The target is bacterial NADH-quinone oxidoreductase subunit E.

Target sequence: MGKRTRQAESVTERVPQLAAPYVQAVAEALERHGEQPGALLPVLHAIQDALGFVPEGAVAPIAEALNLTRADVHGVVSFYHEFRRTPPARHSLRLCRAEACQAMGARALERHACERLGIHDDTHRSADGTIDFEPVYCLGNCALAPAGLVDGELRGRLTPKALDTVIDAMRADCRNIA

Starting minibinder: GRREEFLEEFFEFIKSLAFKSLSPSEQEELEDKFDEFLEDFENAKSDEEEEELYEEFLYFMILFIVKILRKRRQ

In silico complex, binder last:
Amino acid sequence: MGKRTRQAESVTERVPQLAAPYVQAVAEALERHGEQPGALLPVLHAIQDALGFVPEGAVAPIAEALNLTRADVHGVVSFYHEFRRTPPARHSLRLCRAEACQAMGARALERHACERLGIHDDTHRSADGTIDFEPVYCLGNCALAPAGLVDGELRGRLTPKALDTVIDAMRADCRNIA
Amino acid sequence: GRREEFLEEFFEFIKSLAFKSLSPSEQEELEDKFDEFLEDFENAKSDEEEEELYEEFLYFMILFIVKILRKRRQ
Repeated sequence: MGKRTRQAESVTERVPQLAAPYVQAVAEALERHGEQPGALLPVLHAIQDALGFVPEGAVAPIAEALNLTRADVHGVVSFYHEFRRTPPARHSLRLCRAEACQAMGARALERHACERLGIHDDTHRSADGTIDFEPVYCLGNCALAPAGLVDGELRGRLTPKALDTVIDAMRADCRNIA
Repeated sequence: GRREEFLEEFFEFIKSLAFKSLSPSEQEELEDKFDEFLEDFENAKSDEEEEELYEEFLYFMILFIVKILRKRRQ
């Protein structure tokens, strides 16, 4: 918000956003890591750990603080798949794509999840915007196959019914907000 | 008035980052930048100008806080 106001009252309403964790997280990451060799990745990881993503507005101050170009910073953020450039959805569901899990039916689970989430292409977010749906690789033990992460918590031996229960719970949580 | 209220909330934010107080020169630097931002923001002619000004102010804020944190870490 804050995109469409010219009034002094609107600036006052944006003061909490100026105090928002975004400014603090970027500044603290730069202070903590910014003077060591190879600082860019530690800085970006610290920001993403704090905020869930790397804000576009952070690129310029990171570049300035680390004596890099904006293109250097943007290139790293874009190249490494673990960095997010947009805020994460309220919930996260990740299914394992390791070969052992695929042998235990993970591909069918993926198709089932996509149908339930309304995902029809290579996007990684449910149609209603409430759930990020992404792969994860190499969770280790095929005795857990097919496995996944439900809001970061490991779940093994997933079935389509178990996924339905998880997805229904995630959606119910989000409906209470909007 | 409202300028003073805005500055007070902003100083409290800076203090919440583990600062006890700002030096007189730090306070002057912050107040000067706030005055510049507020004047420019009130005179902005479009939403795009407002977003650019806001992003420039956030850029200043991040670097200002980094400078203060580094100074306090000595």

All structures and binding effects described here are computed, not measured.

## Mutant 1: D47E

Binder Asp47, on helix 3, only grazes target Lys3 and Arg6. Is the binder worse after D47E?

Result: No, predicted binding is about the same, so the starting sequence remains the working design. Glu47 makes no lasting contact, suggesting that this position contributes little.

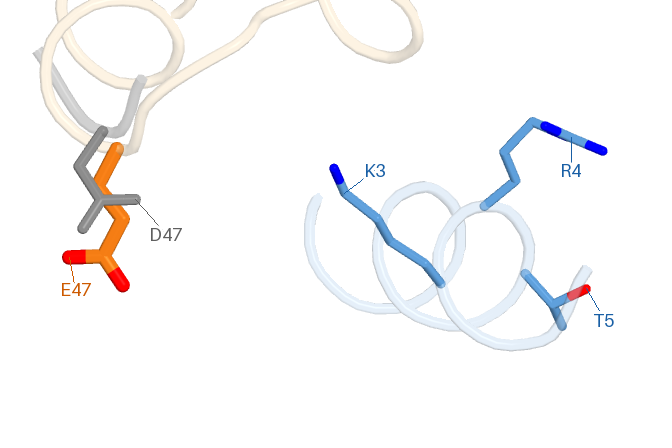
D47E near target Lys3, Arg4 and Thr5, with the old side chain gray, the new one orange and target residues blue. Throughout, dashed lines are the polar contacts of just the one model drawn; the text goes by what most predictions agree on, which may be fewer bonds.

## Mutant 2: I65L, V66T

On binder helix 3, Ile65 and Val66 rest against target Ala27, with Val66 also reaching Leu30. What happens with I65L and V66T?

Result: Predicted binding improves, and both mutations join the working design. Leu65 and Thr66 keep those partners, while binder Leu69 gains target Ala27, Arg70 gains Glu31, and Arg2 forms a salt bridge to Glu9. The helix may sit better, though neither mutation can be credited alone.

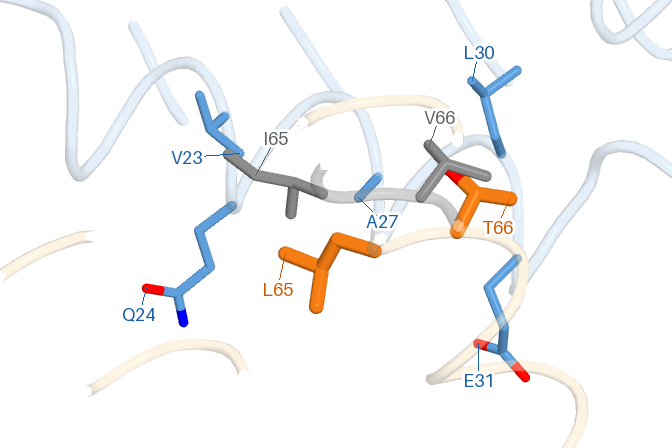
I65L and V66T beside target Ala27, Leu30 and Glu31.

## Mutant 3: R73K

Binder Arg73 forms salt bridges with target Glu31 and Glu35 and hydrogen-bonds to the Glu31 backbone. Does R73K help or hurt?

Result: It hurts predicted binding. Lys73 still pairs with Glu31 but loses Glu35 and the backbone bond, and binder Arg2 loses its bridge. Lysine probably cannot span the partners that arginine's broad guanidinium group reaches.

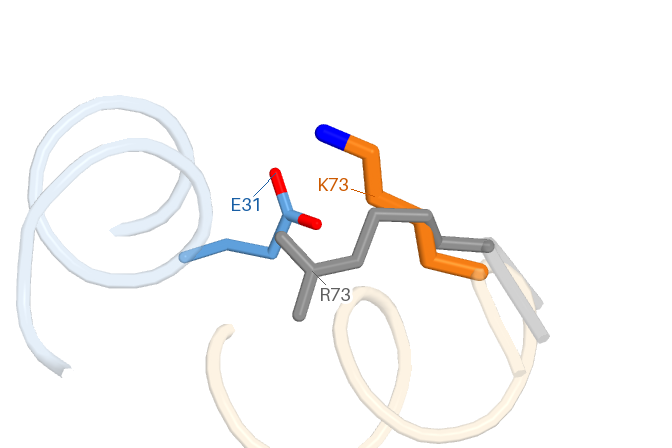
R73K by target Glu31, with the old binder overlaid on the new pose.

## Mutant 4: F41M, I62F, R73I

Binder Phe41, on helix 2, touches target Val11. Binder Ile62 nestles among target Tyr22, Val23, Val26 and Pro61, while Arg73 pairs with the target's glutamates. Would F41M, I62F and R73I tighten or loosen the grip?

Result: They loosen the predicted grip greatly, leaving no reliable bound structure. Phenylalanine may crowd the pocket, and isoleucine cannot form salt bridges, but the effects cannot be separated.

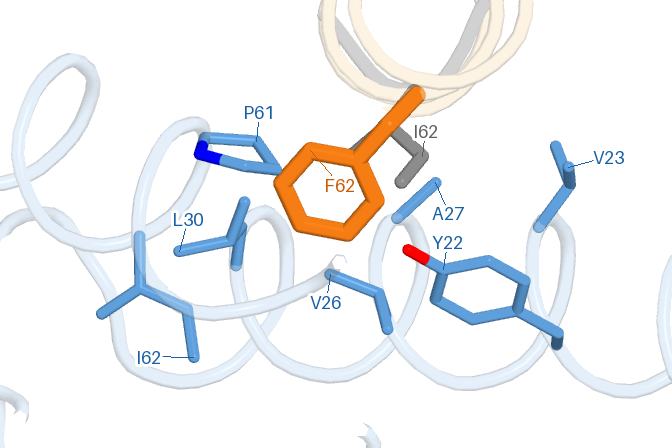
I62F overlaid on the earlier pose, among target Tyr22, Val23, Val26 and Pro61.

## Mutant 5: S16R, E50M, L58E

In the binder, Ser16 has no steady partner, Glu50 grazes target Gln7 and Val11, and Leu58 leans on target Tyr22. Does the S16R, E50M, L58E mutant bind more or less avidly?

Result: Less avidly, by prediction. Glu58 still meets Tyr22, but the binder shifts and its Arg2 bridge disappears. A carboxylate probably suits this aromatic surface less than leucine does.

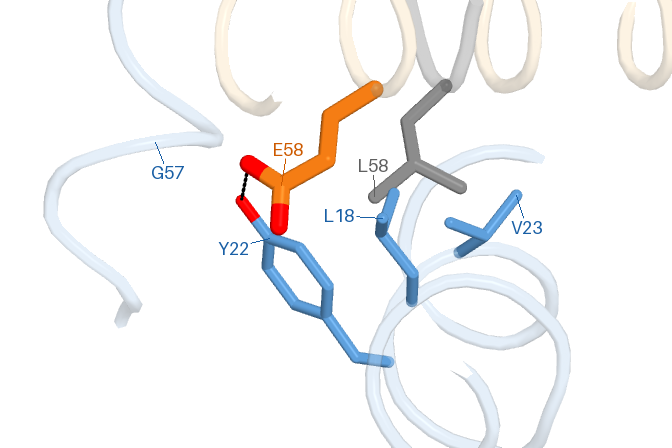
L58E near target Leu18, Tyr22 and Val23.

## Mutant 6: R2N, T66I

Binder Arg2, on helix 1, pairs with target Glu9, and Thr66 touches target Ala27 and Leu30. Where do R2N and T66I together belong: stronger binder, weaker binder or no change?

Result: A much weaker predicted binder, with no dependable placement. The lost charge, the added bulk at position 66, or both could be responsible.

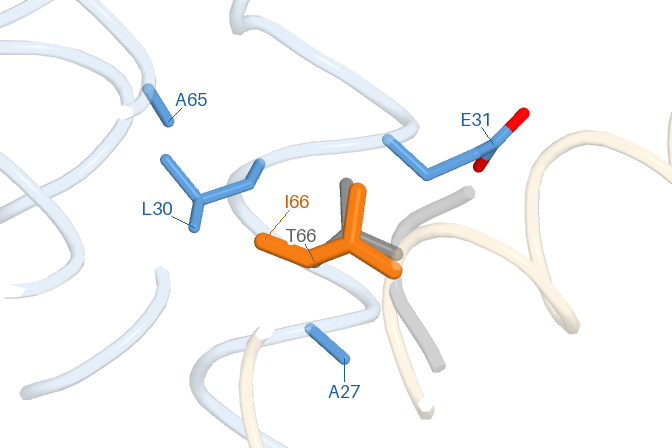
T66I overlaid on the earlier pose, near target Ala27 and Leu30.

## Mutant 7: F41W, M61I, T66R

Binder Phe41 meets target Val11, Met61 brushes target Val23, and Thr66 faces target Ala27 and Leu30. Is the binder worse after F41W, M61I and T66R?

Result: Yes, predicted binding is far worse, and the docking becomes uncertain. A long, charged arginine may fit poorly against Ala27 and Leu30, though the other mutations could contribute.

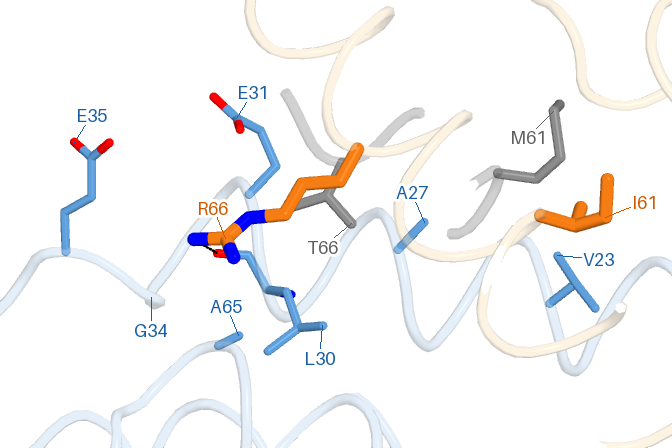
M61I and T66R near target Val23, Ala27 and Leu30.

## Mutant 8: S46E, E51R, R70Q

Binder Ser46, in a loop, and Glu51 lack steady partners. Binder Arg70 touches target Glu31, forms a salt bridge with Glu35 and hydrogen-bonds to the Leu30 backbone. What happens with S46E, E51R and R70Q?

Result: Predicted binding weakens. Gln70 retains only Glu31, and the binder's Arg2 bridge also goes. Losing arginine's charge and reach beside this acidic patch is the likeliest cause.

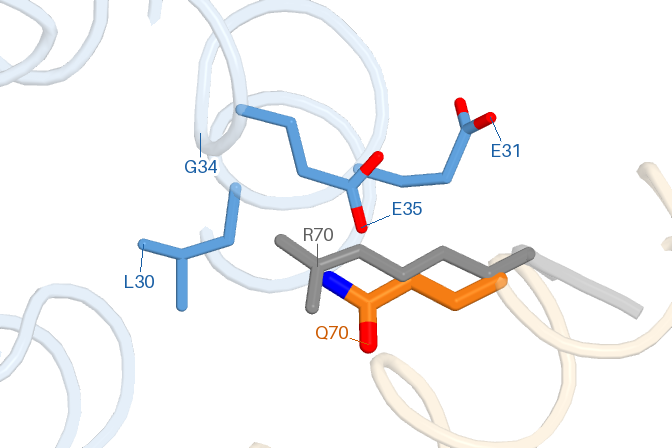
R70Q beside target Leu30, Glu31 and Glu35.

## Mutant 9: L69A

Binder Leu69, on helix 3, lies across target Ala27, Glu28 and Glu31. Does L69A help or hurt?

Result: It hurts predicted binding badly, and no trustworthy complex emerges. Alanine is probably too short to cover Ala27 and the nonpolar stems of the glutamates.

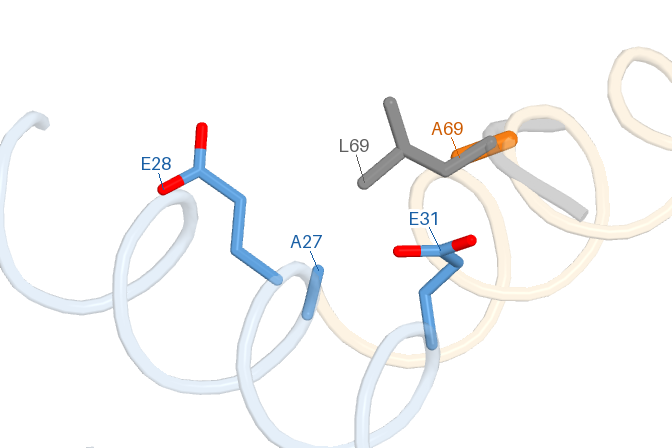
L69A overlaid on the earlier pose, facing target Ala27, Glu28 and Glu31.

## Mutant 10: F10W, L17T

On binder helix 1, Phe10 has no lasting contact, while Leu17 touches target Gln24. Would F10W and L17T tighten or loosen the grip?

Result: They loosen the modelled grip. Trp10 reaches target Leu18, Thr17 lets go, and the binder shifts. Its Ala18 gains target Gln24 and its Tyr54 gains Pro16 and the Gln17 backbone, but its Arg2, Phe6 and Phe41 lose target Glu9, Val15 and Val11, respectively. The losses apparently outweigh the gains.

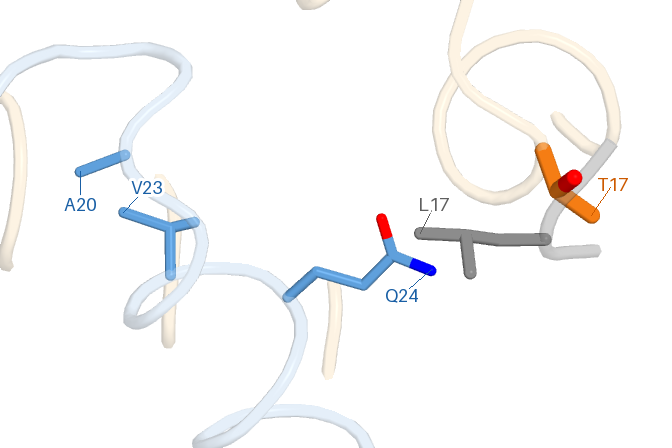
L17T near target Ala20, Val23 and Gln24.

## Mutant 11: F10I, L65R

Binder Phe10 lacks a steady partner, and Leu65 sits against target Ala27. Do F10I and L65R make a stronger binder, a weaker one or no difference?

Result: A far weaker one by prediction, with no clear binding position. Burying arginine's charge against a nonpolar patch is a plausible cause, although F10I may contribute.

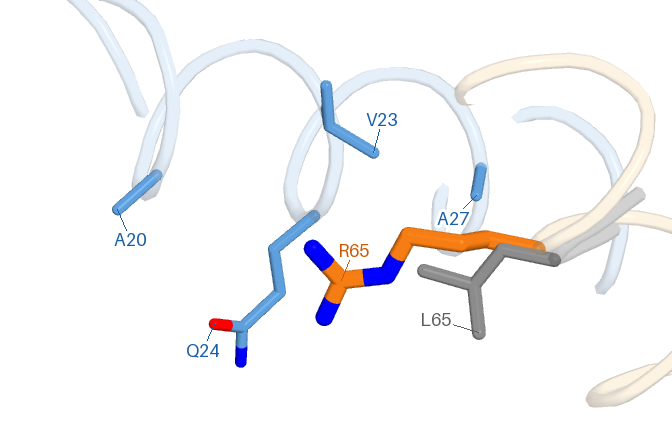
L65R overlaid on the earlier pose, near target Val23, Gln24 and Ala27.

## Mutant 12: Y59H

Binder Tyr59, on helix 3, rests on target Ala60, Pro61 and Glu64. Is the binder worse after Y59H?

Result: No, it is predicted to bind better, and Y59H enters the working design. His59 keeps Ala60 and Pro61 and hydrogen-bonds to Glu64. The smaller ring seems to place a donor where the carboxylate can use it.

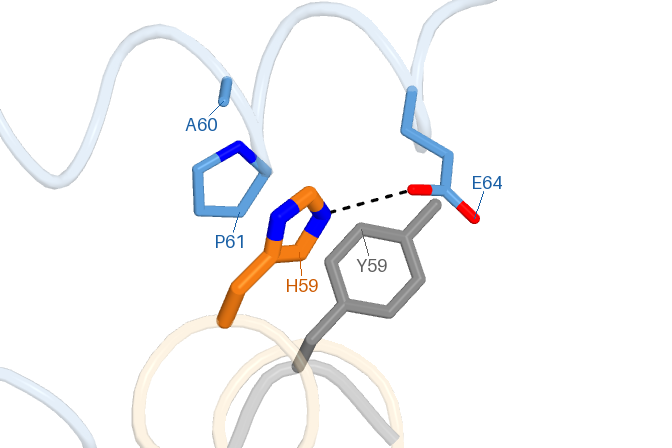
Y59H beside target Ala60, Pro61 and Glu64.

## Mutant 13: D35N

Binder Asp35, on helix 2, makes no persistent target contact. What happens with D35N?

Result: Predicted binding is roughly unchanged, so aspartate stays. Asn35 finds no partner either, suggesting that charge matters little here.

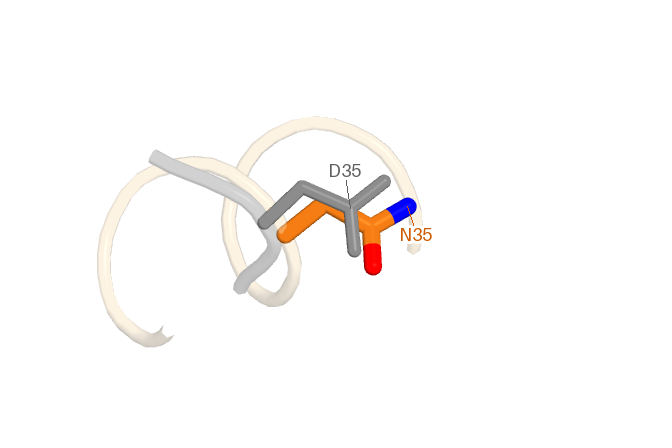
D35N with the old binder overlaid on the new pose and no target residue close enough to draw.

## Mutant 14: Y54F, L69I

Binder Tyr54 touches target Arg14 and Val15 and hydrogen-bonds to the Arg14 backbone, while Leu69 covers target Ala27, Glu28 and Glu31. Do Y54F and L69I help or hurt?

Result: They hurt predicted binding severely, leaving the complex poorly defined. Phenylalanine lacks tyrosine's hydroxyl, and isoleucine branches nearer the backbone than leucine. Either change might spoil the fit.

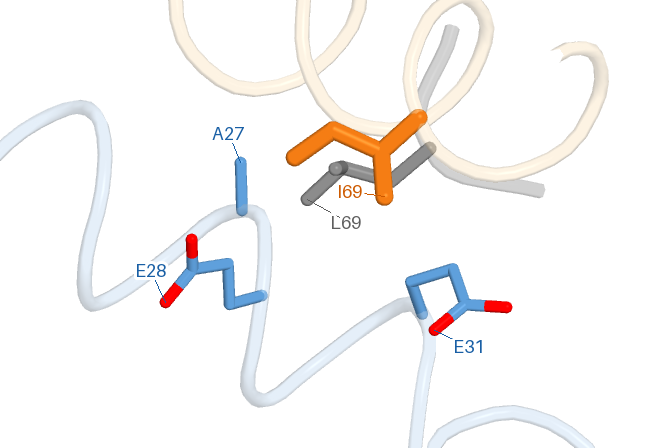
L69I facing target Ala27, Glu28 and Glu31.

## Mutant 15: F6E, F10V, R72M

Binder Phe6 touches target Val11, Thr12, Val15 and Pro16. Binder Phe10 now also meets Val15, while Arg72 has no steady partner. Would F6E, F10V and R72M tighten or loosen the grip?

Result: They tighten the predicted grip greatly, and all join the working design. The binder shifts: Glu6 merely brushes target Gln17, Val10 settles on target Ala19 and Ala20, and Met72 stays unengaged. Binder Glu55 gains a salt bridge with target Arg14, Phe13 trades target Val23 for Gln24, and Phe41 leaves target Val11. Smaller side chains on helix 1 may permit better seating, though no mutation is tested alone.

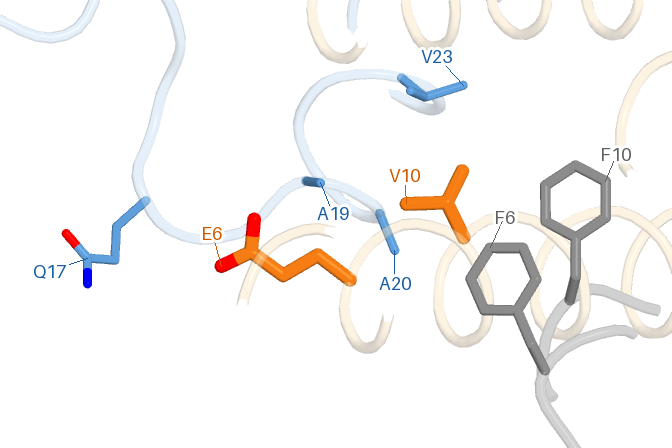
F6E and F10V near target Gln17, Ala19 and Ala20, with the old binder overlaid on the new pose.

## Mutant 16: E5R, D35N, E56D

Binder Glu5, Asp35 and Glu56 all lack stable target contacts. Does the E5R, D35N, E56D mutant bind more or less avidly?

Result: About equally, by prediction, and the working design stands. The replacements remain unengaged, and binder Leu63 loses target Ala65 at little apparent cost.

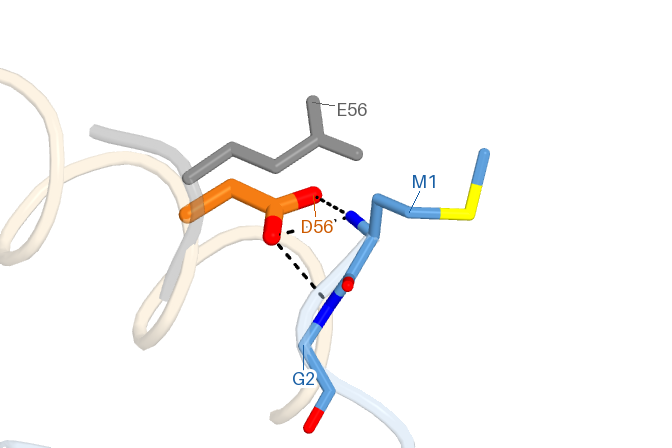
E56D near target Met1 and Gly2.

## Mutant 17: F11Y, F13M

On binder helix 1, Phe11 has no regular partner, and Phe13 touches target Ala20 and Gln24. Where do F11Y and F13M belong: stronger, weaker or no change?

Result: No real change in predicted binding, so neither is kept. Tyr11 stays unengaged, and Met13 adds target Val23. Binder Glu6, Val10 and Leu17 gain target Leu18, Val23 and Gln24, respectively. The contacts do not explain why this brings no benefit.

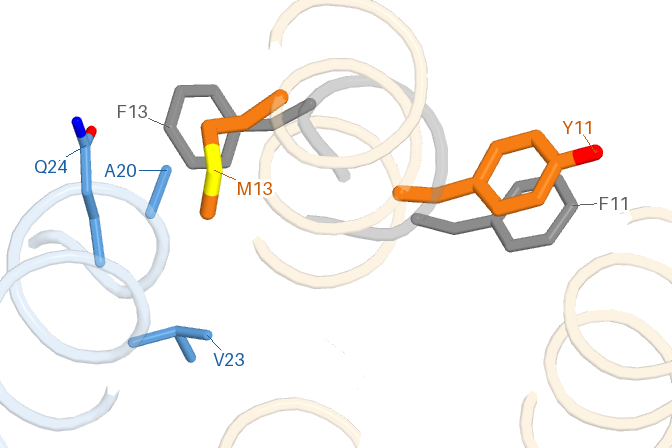
F11Y and F13M near target Ala20, Val23 and Gln24.

## What the predictions favor

The best design is mutant 15, carrying F6E, F10V, Y59H, I65L, V66T and R72M. It is predicted to bind far better than the start.

Final sequence: GRREEELEEVFEFIKSLAFKSLSPSEQEELEDKFDEFLEDFENAKSDEEEEELYEEFLHFMILFLTKILRKMRQ

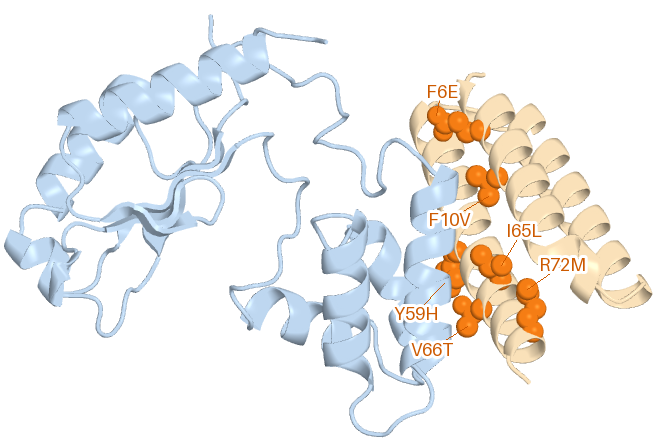
The final complex, with the target pale blue, the binder pale orange and side chains changed from the start as orange spheres.

The predictions favor a nonpolar stripe on binder helix 3, where Leu58, Met61, Ile62, Leu65 and Leu69 cover the target helix around Tyr22, Val23 and Ala27, with compact Thr66 against target Leu30. Polar partners border it: binder His59 bonds to target Glu64, Glu55 pairs with target Arg14, and Arg70 and Arg73 pair with target Glu35 and Glu31. Binder Tyr54 covers target Val15. On helix 1, the favored combination has Glu6 and Val10, and position 13 appears to accept phenylalanine or methionine.

The single mutations argue against shrinking binder Leu69 or replacing Arg73 with lysine. Less directly, the combined mutants warn against charge at binder positions 58 and 65, more bulk at 62 and 66, losing Arg70, and pairing Y54F with L69I. Conservative changes at 35 and 47 offer no predicted gain.